Designing a minibinder against an anti-sigma factor

How does a small protein grip a surface where greasy side chains lie among charged ones? This site on an anti-sigma factor from Pseudomonadota mixes aliphatic residues, prolines and tyrosines with arginines and a glutamate. A binder has to cover nonpolar patches without stranding charges away from water or a partner.

Target sequence: MAVAAVSAGAAWTVRGAMDARHLQTVLATAAPDRAAGGYAQRAAIAHAVYAPDMGRPVEVGVDNEKGLVTWLTKRMGAPVRAPSLSQAGYELMGGRLLPGGAGPVALFMYGAGDGQRLTLYVTREATGEQTAFQFTQEGPVRVFYWVEGQFGYALSGAVSREELQRVSQEVYKQLQG

Starting binder, a helical protein of 72 residues: GADEEAERELRELLDFALEIAAIEDDPRIKNRIAAVMLSLIRGRPKSPEEQRRARRELERYEPRFREFFASQ

Computed backbone of the complex, before any changes:
């Protein structure tokens, strides 16, 4: 299947189903900041894998939040905190440890009463250089990400950009200190 | 160039997905990981033909896919 020219939404397929479009989206979201192609995209993958299904596939539940944070702090090698997002409408469900390219990653899962879920991805891959909020999107998963202190953070969800920004601001505020 | 950097980024994302797959025993989670990997190659396939095409391309880029997700 050789021929379909990739032009303004056309190829050998319907306008929106193109390899070039996917690659363009990745390049566009990463172009202003190469870090956006790194851990922010991995955070979106982790969200897509763990957030949708029936349960809450977390390793440590919220019933032992202090233990969860202590355990993750030990594994991450620096103090990790799980922000309280109750006032934003999201309750902590628990967390897990994931492999990461440069070391382990903490993933916190939050749920709202309407079934929406957010994940907070915490990594040491991008440390030392504080950044403002940056935004990227991988399919239906939106991600706000930033660097603060010893960690890079990414908050992911399938909610609107405006909602995700609002919650990200609360996370940022709580994690400053 | 830009094509080489995009290829490296794709490779890193596929490697990350396989690292997660290696620690997961739940077939529902593994099926989700497989779907994510297929989406990274061609976006969301909407038909069985598109799924087969995406799988062929993914297996070319990452031959370990077949071993990790051999159950069909």
């Amino acid at each position: 299947m050789a021929v379909a020219a990739v032009s303004a939404g056309a190829a050998w397929t319907v306008r929106g189903a193109m390899d070039a479009r996917h690659l363009q989206t990745v390049l566009a979201t990463a172009a202003p900041d190469r870090a956006a192609g790194g851990y922010a995209q991995r955070a979106a993958i982790a969200h897509a894998v763990y957030a949708p299904d029936m349960g809450r596939p977390v390793e440590v539940g919220v019933d032992n939040e202090k233990g969860l944070v202590t355990w993750l702090t030990k594994r991450m090698g620096a103090p990790v905190r799980a922000p309280s997002l109750s006032q934003a409408g999201y309750e902590l469900m628990g967390g897990r440890l994931l492999p990461g390219g440069a070391g382990p990653v903490a993933l916190f899962m939050y749920g709202a009463g309407d079934g929406q879920r957010l994940t907070l991805y915490v990594t040491r891959e991008a440390t030392g250089e504080q950044t403002a909020f940056q935004f990227t999107q991988e399919g239906p998963v939106r991600v706000f990400y930033w660097v603060e202190g010893q960690f890079g953070y990414a908050l992911s969800g399938a909610v609107s950009r405006e909602e995700l920004q609002r919650v990200s601001q609360e996370v940022y505020k709580q994690l400053q200190g | 160039g830009a094509d080489e950097e995009a290829e490296r980024e794709l490779r890193e994302l596929l490697d990350f997905a396989l690292e997660i797959a290696a620690i997961e025993d739940d077939p529902r989670i593994k099926n989700r990981i497989a779907a994510v990997m297929l989406s990274l190659i061609r976006g969301r396939p909407k038909s069985p033909e598109e799924q087969r095409r995406a799988r062929r391309e993914l297996e070319r880029y990452e031959p370990r896919f077949r071993e990790f997700f051999a159950s069909q």

All structures here are modelled, and every verdict on binding is a prediction drawn from them, not a measurement. Each round mutates the working design, the best binder so far.

Problem: In round 1, what do I20→Y, E24→V and I29→M do?

Solution: The variant is predicted to bind much more weakly and is dropped. All three original residues touch target Y50, and loop residue E24 also hydrogen-bonds to it and pairs with target R96. Valine can make neither polar bond, a plausible cost, though the variant cannot be placed reliably.

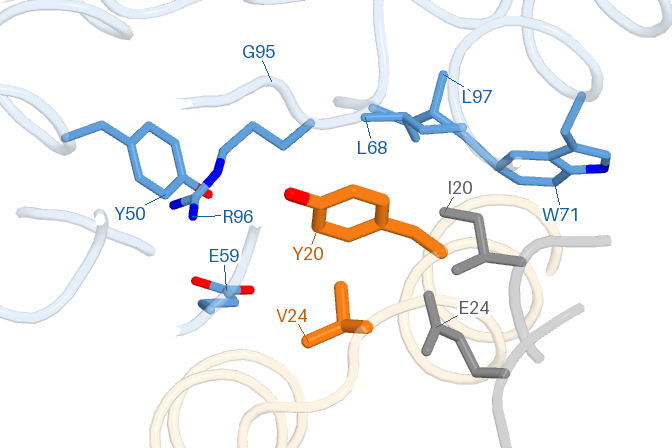
I20→Y and E24→V near target Y50 and R96, with old side chains gray, new ones orange and target residues blue. In every panel, a dashed line is a polar contact in that particular model; the text follows the consensus of the predictions, so the two can differ.

Problem: How does round 2 fare with F16→Y, I20→Y and E57→H?

Solution: Much weaker binding is predicted, so the start stays. In helix 1, Y16 keeps the contacts with target R42 and I45, while Y20 leaves target Y50 for I45, A46, L98 and P99 as the binder shifts. H57 removes a like charge near target D19, but any relief is apparently outweighed.

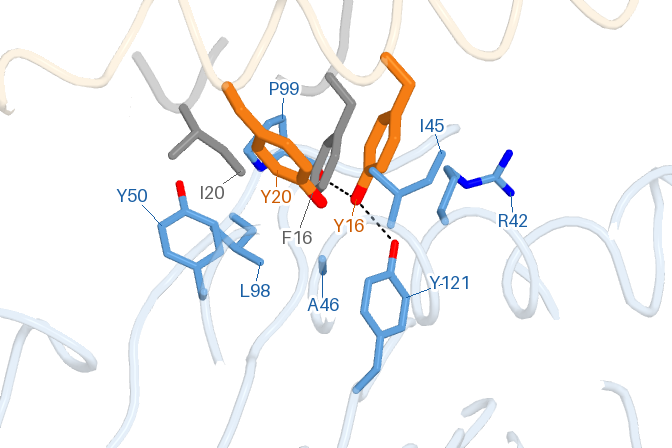
F16→Y and I20→Y among target R42, I45, Y50 and P99.

Problem: Round 3 combines F16→Y, S39→A and P45→A. What follows?

Solution: This binder is predicted to bind more tightly and becomes the working design. Y16 still lies against target R42 and I45, and now reaches target P99, hydrogen-bonding to its backbone. The pose shifts, bringing binder L40 onto target I45 and binder R44 into a salt bridge with target E138. Neither alanine holds a contact, so the added hydroxyl is an appealing explanation, though not an isolated one.

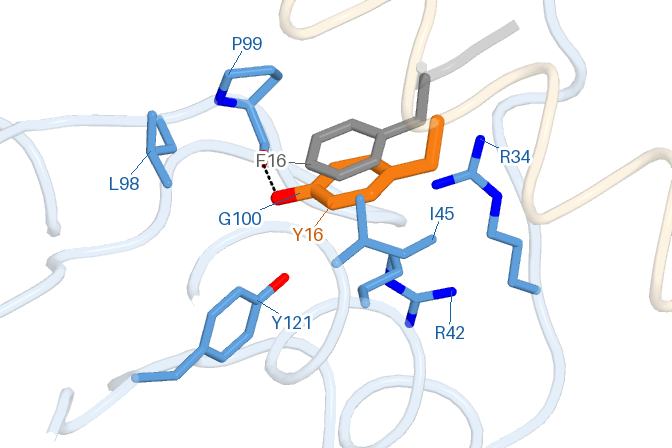
F16→Y beside target R42, I45 and P99, with the old binder overlaid on the new pose.

Problem: What comes of A22→L, R32→L and E62→Y in round 4?

Solution: Predicted binding is far weaker, and the mutations are discarded. Of the replaced residues, only R32 in helix 2 has steady partners, target V49 and P52. Arginine may suit that spot by packing its stem while its tip stays in water, but no dependable pose confirms this.

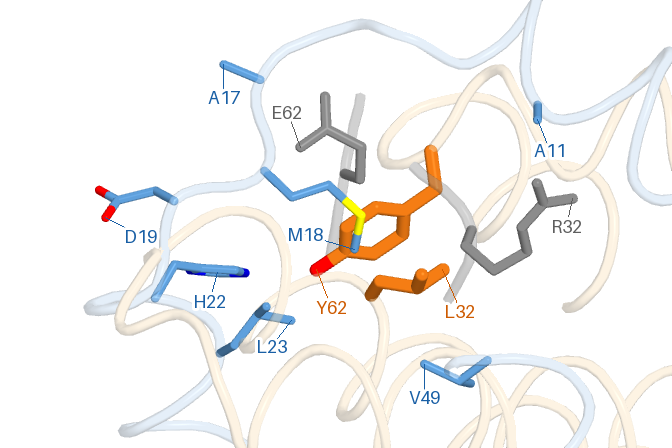
R32→L and E62→Y overlaid on the earlier pose, with target M18, H22 and V49.

Problem: Round 5 brings G1→S, G43→A and Y61→R. Does anything change?

Solution: The variant is predicted to bind more tightly, and all three mutations carry forward. The pose shifts, but none of these positions steadily touches the target before or after, so contacts do not explain the gain.

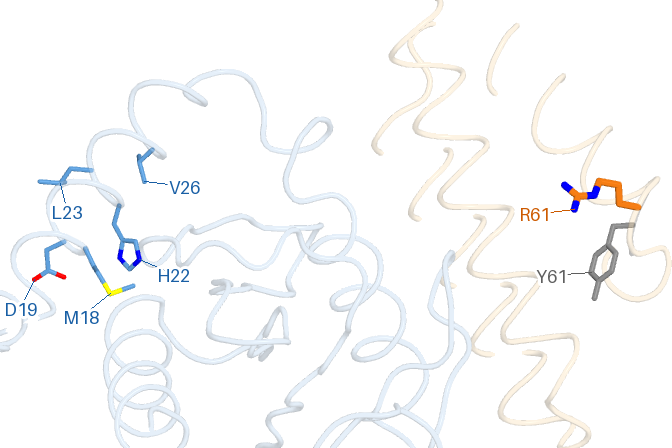
Y61→R with target D19, H22 and L23.

Problem: Where do E9→W, E19→L and A43→R lead in round 6?

Solution: Predicted binding is about the same, and the working design stays. W9 gains target R34 and G38, L19 keeps target P99, and R43 forms a salt bridge with target E138. Extra contacts need not improve a design.

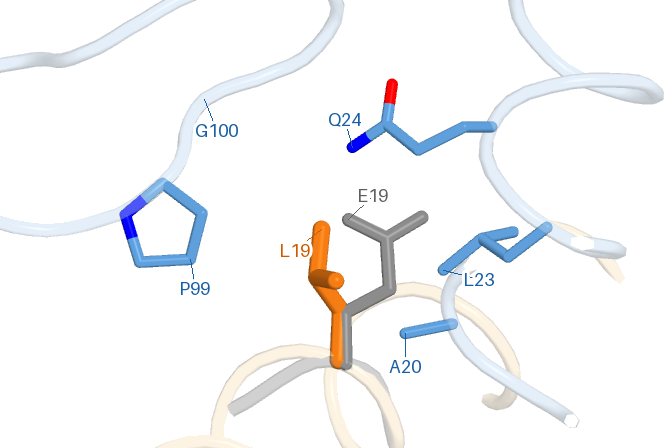
E19→L near target P99 and G100, with the old binder overlaid on the new pose.

Problem: What about E9→R, E19→D and I20→L in round 7?

Solution: Little change in binding is predicted, so none is kept. L20 extends from target Y50 to L98 and P99, D19 stays against target P99, and position 9 still has no steady partner.

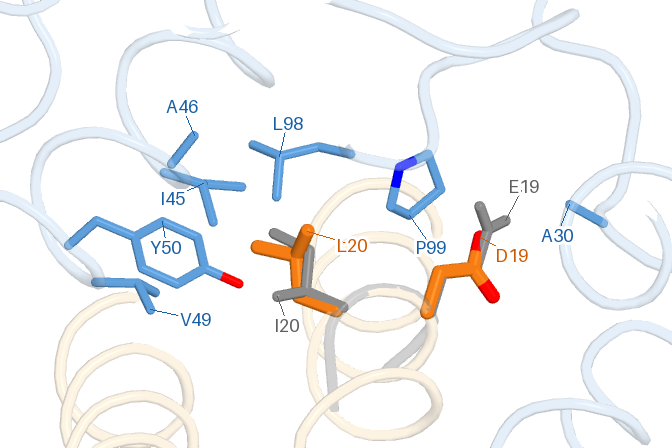
I20→L and E19→D near target Y50, L98 and P99, with the old binder overlaid on the new pose.

Problem: Round 8 tries D3→E, I20→L and M37→A. How does it compare?

Solution: Tighter binding is predicted, making this the working design. L20 spans target Y50 and P99, where isoleucine reaches only Y50, although binder R28 loses its salt bridge to target D53. Positions 3 and 37 hold no contacts. Leucine's shape may fit better, but round 7 includes it without a gain, so the accompanying mutations seem to matter.

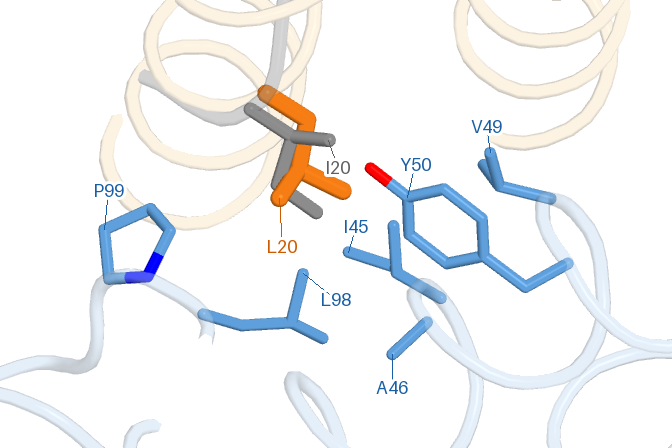
I20→L among target V49, Y50, L98 and P99.

Problem: In round 9, what is the effect of A2→P, D25→V and A43→G?

Solution: The variant is predicted to bind about as tightly and is set aside. None of these positions engages the target. Binder E24 loses its salt bridge to target R96, which suggests that this pairing alone is not decisive.

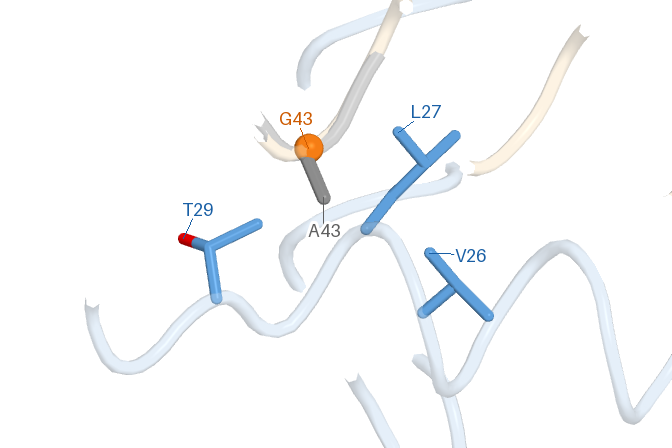
A43→G near target V26, L27 and T29, with the old binder overlaid on the new pose.

Problem: What happens with E9→D, R32→L and R44→F in round 10?

Solution: The result is predicted to bind much more weakly and is dropped. L32 keeps target V49 and P52 but trades target M54 for D53, putting a greasy group beside an acid. F44 touches target L27 and gives up the salt bridge to target E138. Losing the arginines probably outweighs the gains, which include D9 pairing with target R34.

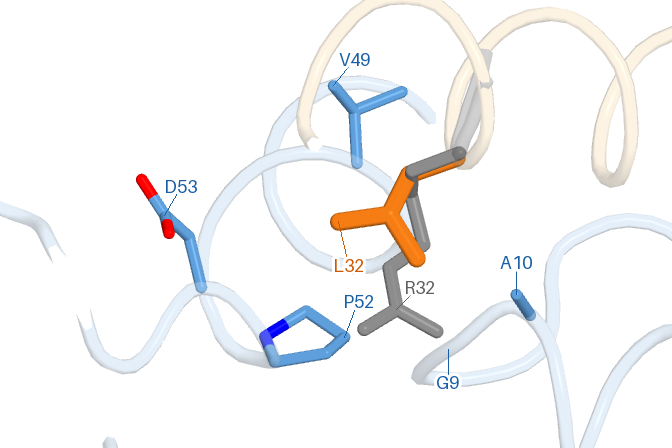
R32→L beside target V49, P52 and D53, with the old binder overlaid on the new pose.

Problem: Round 11 makes Y16→M, I33→F and A43→H. What would you expect?

Solution: Modelled binding weakens sharply, with no trustworthy pose, and nothing is kept. Methionine cannot reproduce Y16's hydrogen bond to target P99, and phenylalanine may crowd the spot where I33 meets target V49.

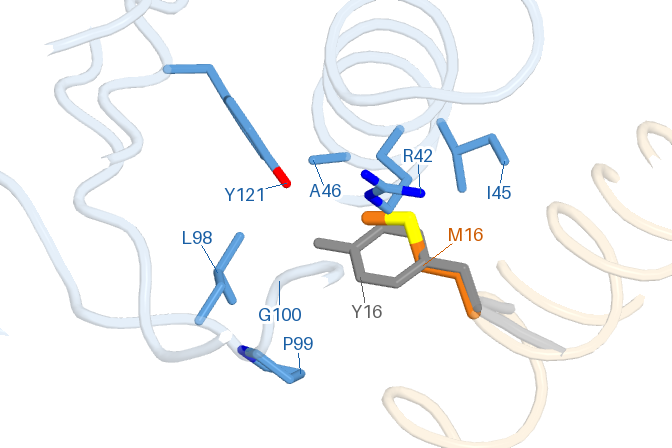
Y16→M overlaid on the earlier pose, among target R42, I45 and P99.

Problem: How do L20→I, R32→W and I33→L play out in round 12?

Solution: Far weaker binding is predicted, so the working design stands. I20 loses target P99, and binder V36 slips off target V49, which L33 still touches. W32 retains arginine's partners and adds a hydrogen bond to the backbone of target A48. The lost packing may contribute, but these modest changes hardly explain so large a drop.

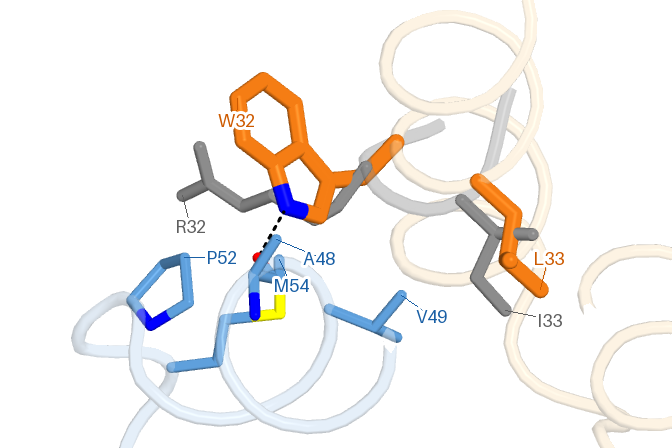
R32→W and I33→L with target A48, V49, P52 and M54.

Problem: Round 13 introduces I23→M, E24→F and V36→W. What results?

Solution: This variant is predicted to bind much more weakly and is rejected. Its placement is uncertain, but phenylalanine cannot make E24's polar bonds to target Y50 and R96, and tryptophan may be too bulky where V36 meets target A48 and V49.

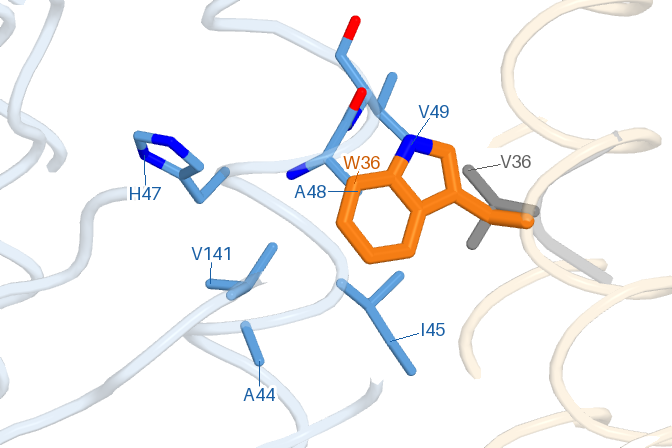
V36→W overlaid on the earlier pose, near target I45, A48 and V49.

Problem: What do E9→Y, Y16→W and R28→V bring in round 14?

Solution: Predicted affinity falls steeply, no clear pose emerges, and the mutations are dropped. E9 has no steady partner and R28 only grazes target G55, so suspicion falls on position 16, where a larger ring may spoil the fit against target R42, I45 and P99.

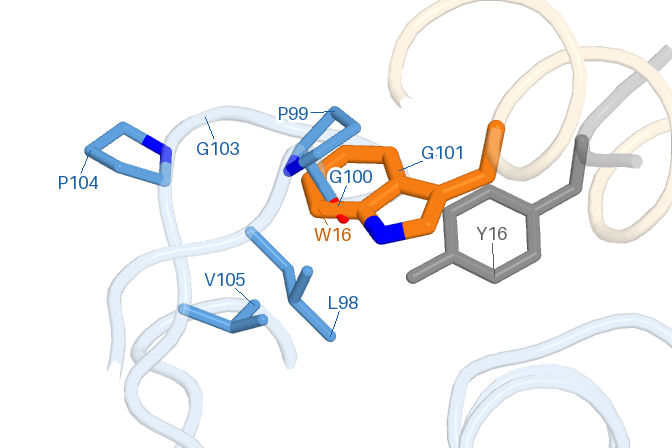
Y16→W overlaid on the earlier pose, near target L98, P99 and G100.

Problem: In round 15, how does the binder respond to E19→Y, L20→W and R28→F?

Solution: It is predicted to bind far more weakly, leaving the working design unchanged. E19 and R28 only brush the target, whereas L20 rests on target Y50 and P99. Tryptophan may overfill that space, though the model offers no reliable arrangement to check.

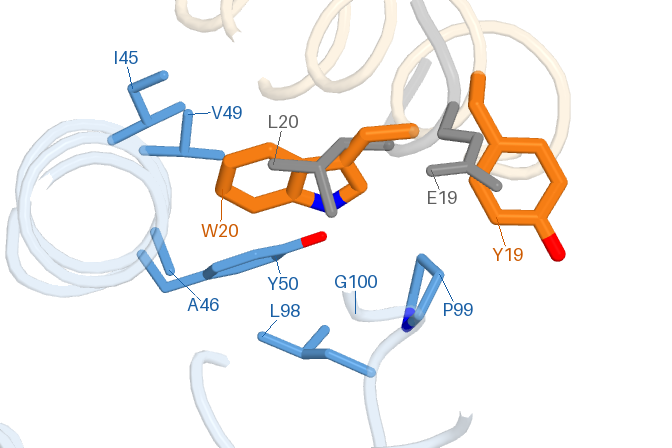
L20→W and E19→Y overlaid on the earlier pose, near target Y50, L98 and P99.

The best design is the one from round 8, predicted to bind much more tightly than the start and modelled with a confident interface. It carries G1→S, D3→E, F16→Y, I20→L, M37→A, S39→A, G43→A, P45→A and Y61→R.

Final sequence: SAEEEAERELRELLDYALELAAIEDDPRIKNRIAAVALALIRARAKSPEEQRRARRELERREPRFREFFASQ

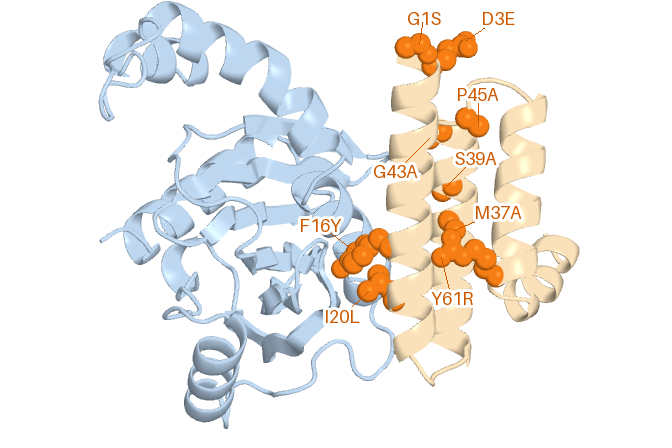
The final complex, with the target pale blue, the binder pale orange and side chains that differ from the start as orange spheres.

For this target, the predictions favor moderately sized nonpolar side chains bordered by polar ones. In binder helix 1, that means L13 against target Q41 and I45, a tyrosine at 16 that covers target R42 and I45 and bonds to the P99 backbone, and leucine at 20 across target Y50 and P99. In helix 2, aliphatic I33, V36 and L40 cover target I45, A48 and V49. Around these, the predictions favor glutamate at 24 for target Y50 and R96, arginine at 32 along target V49, P52 and M54, and arginine at 44 opposite target E138.

They disfavor variants with aromatic rings at binder positions 20, 33 or 36, methionine or tryptophan at 16, or hydrophobic replacements at 24, 32 or 44. Because every round changes several residues together, each of these preferences remains an inference.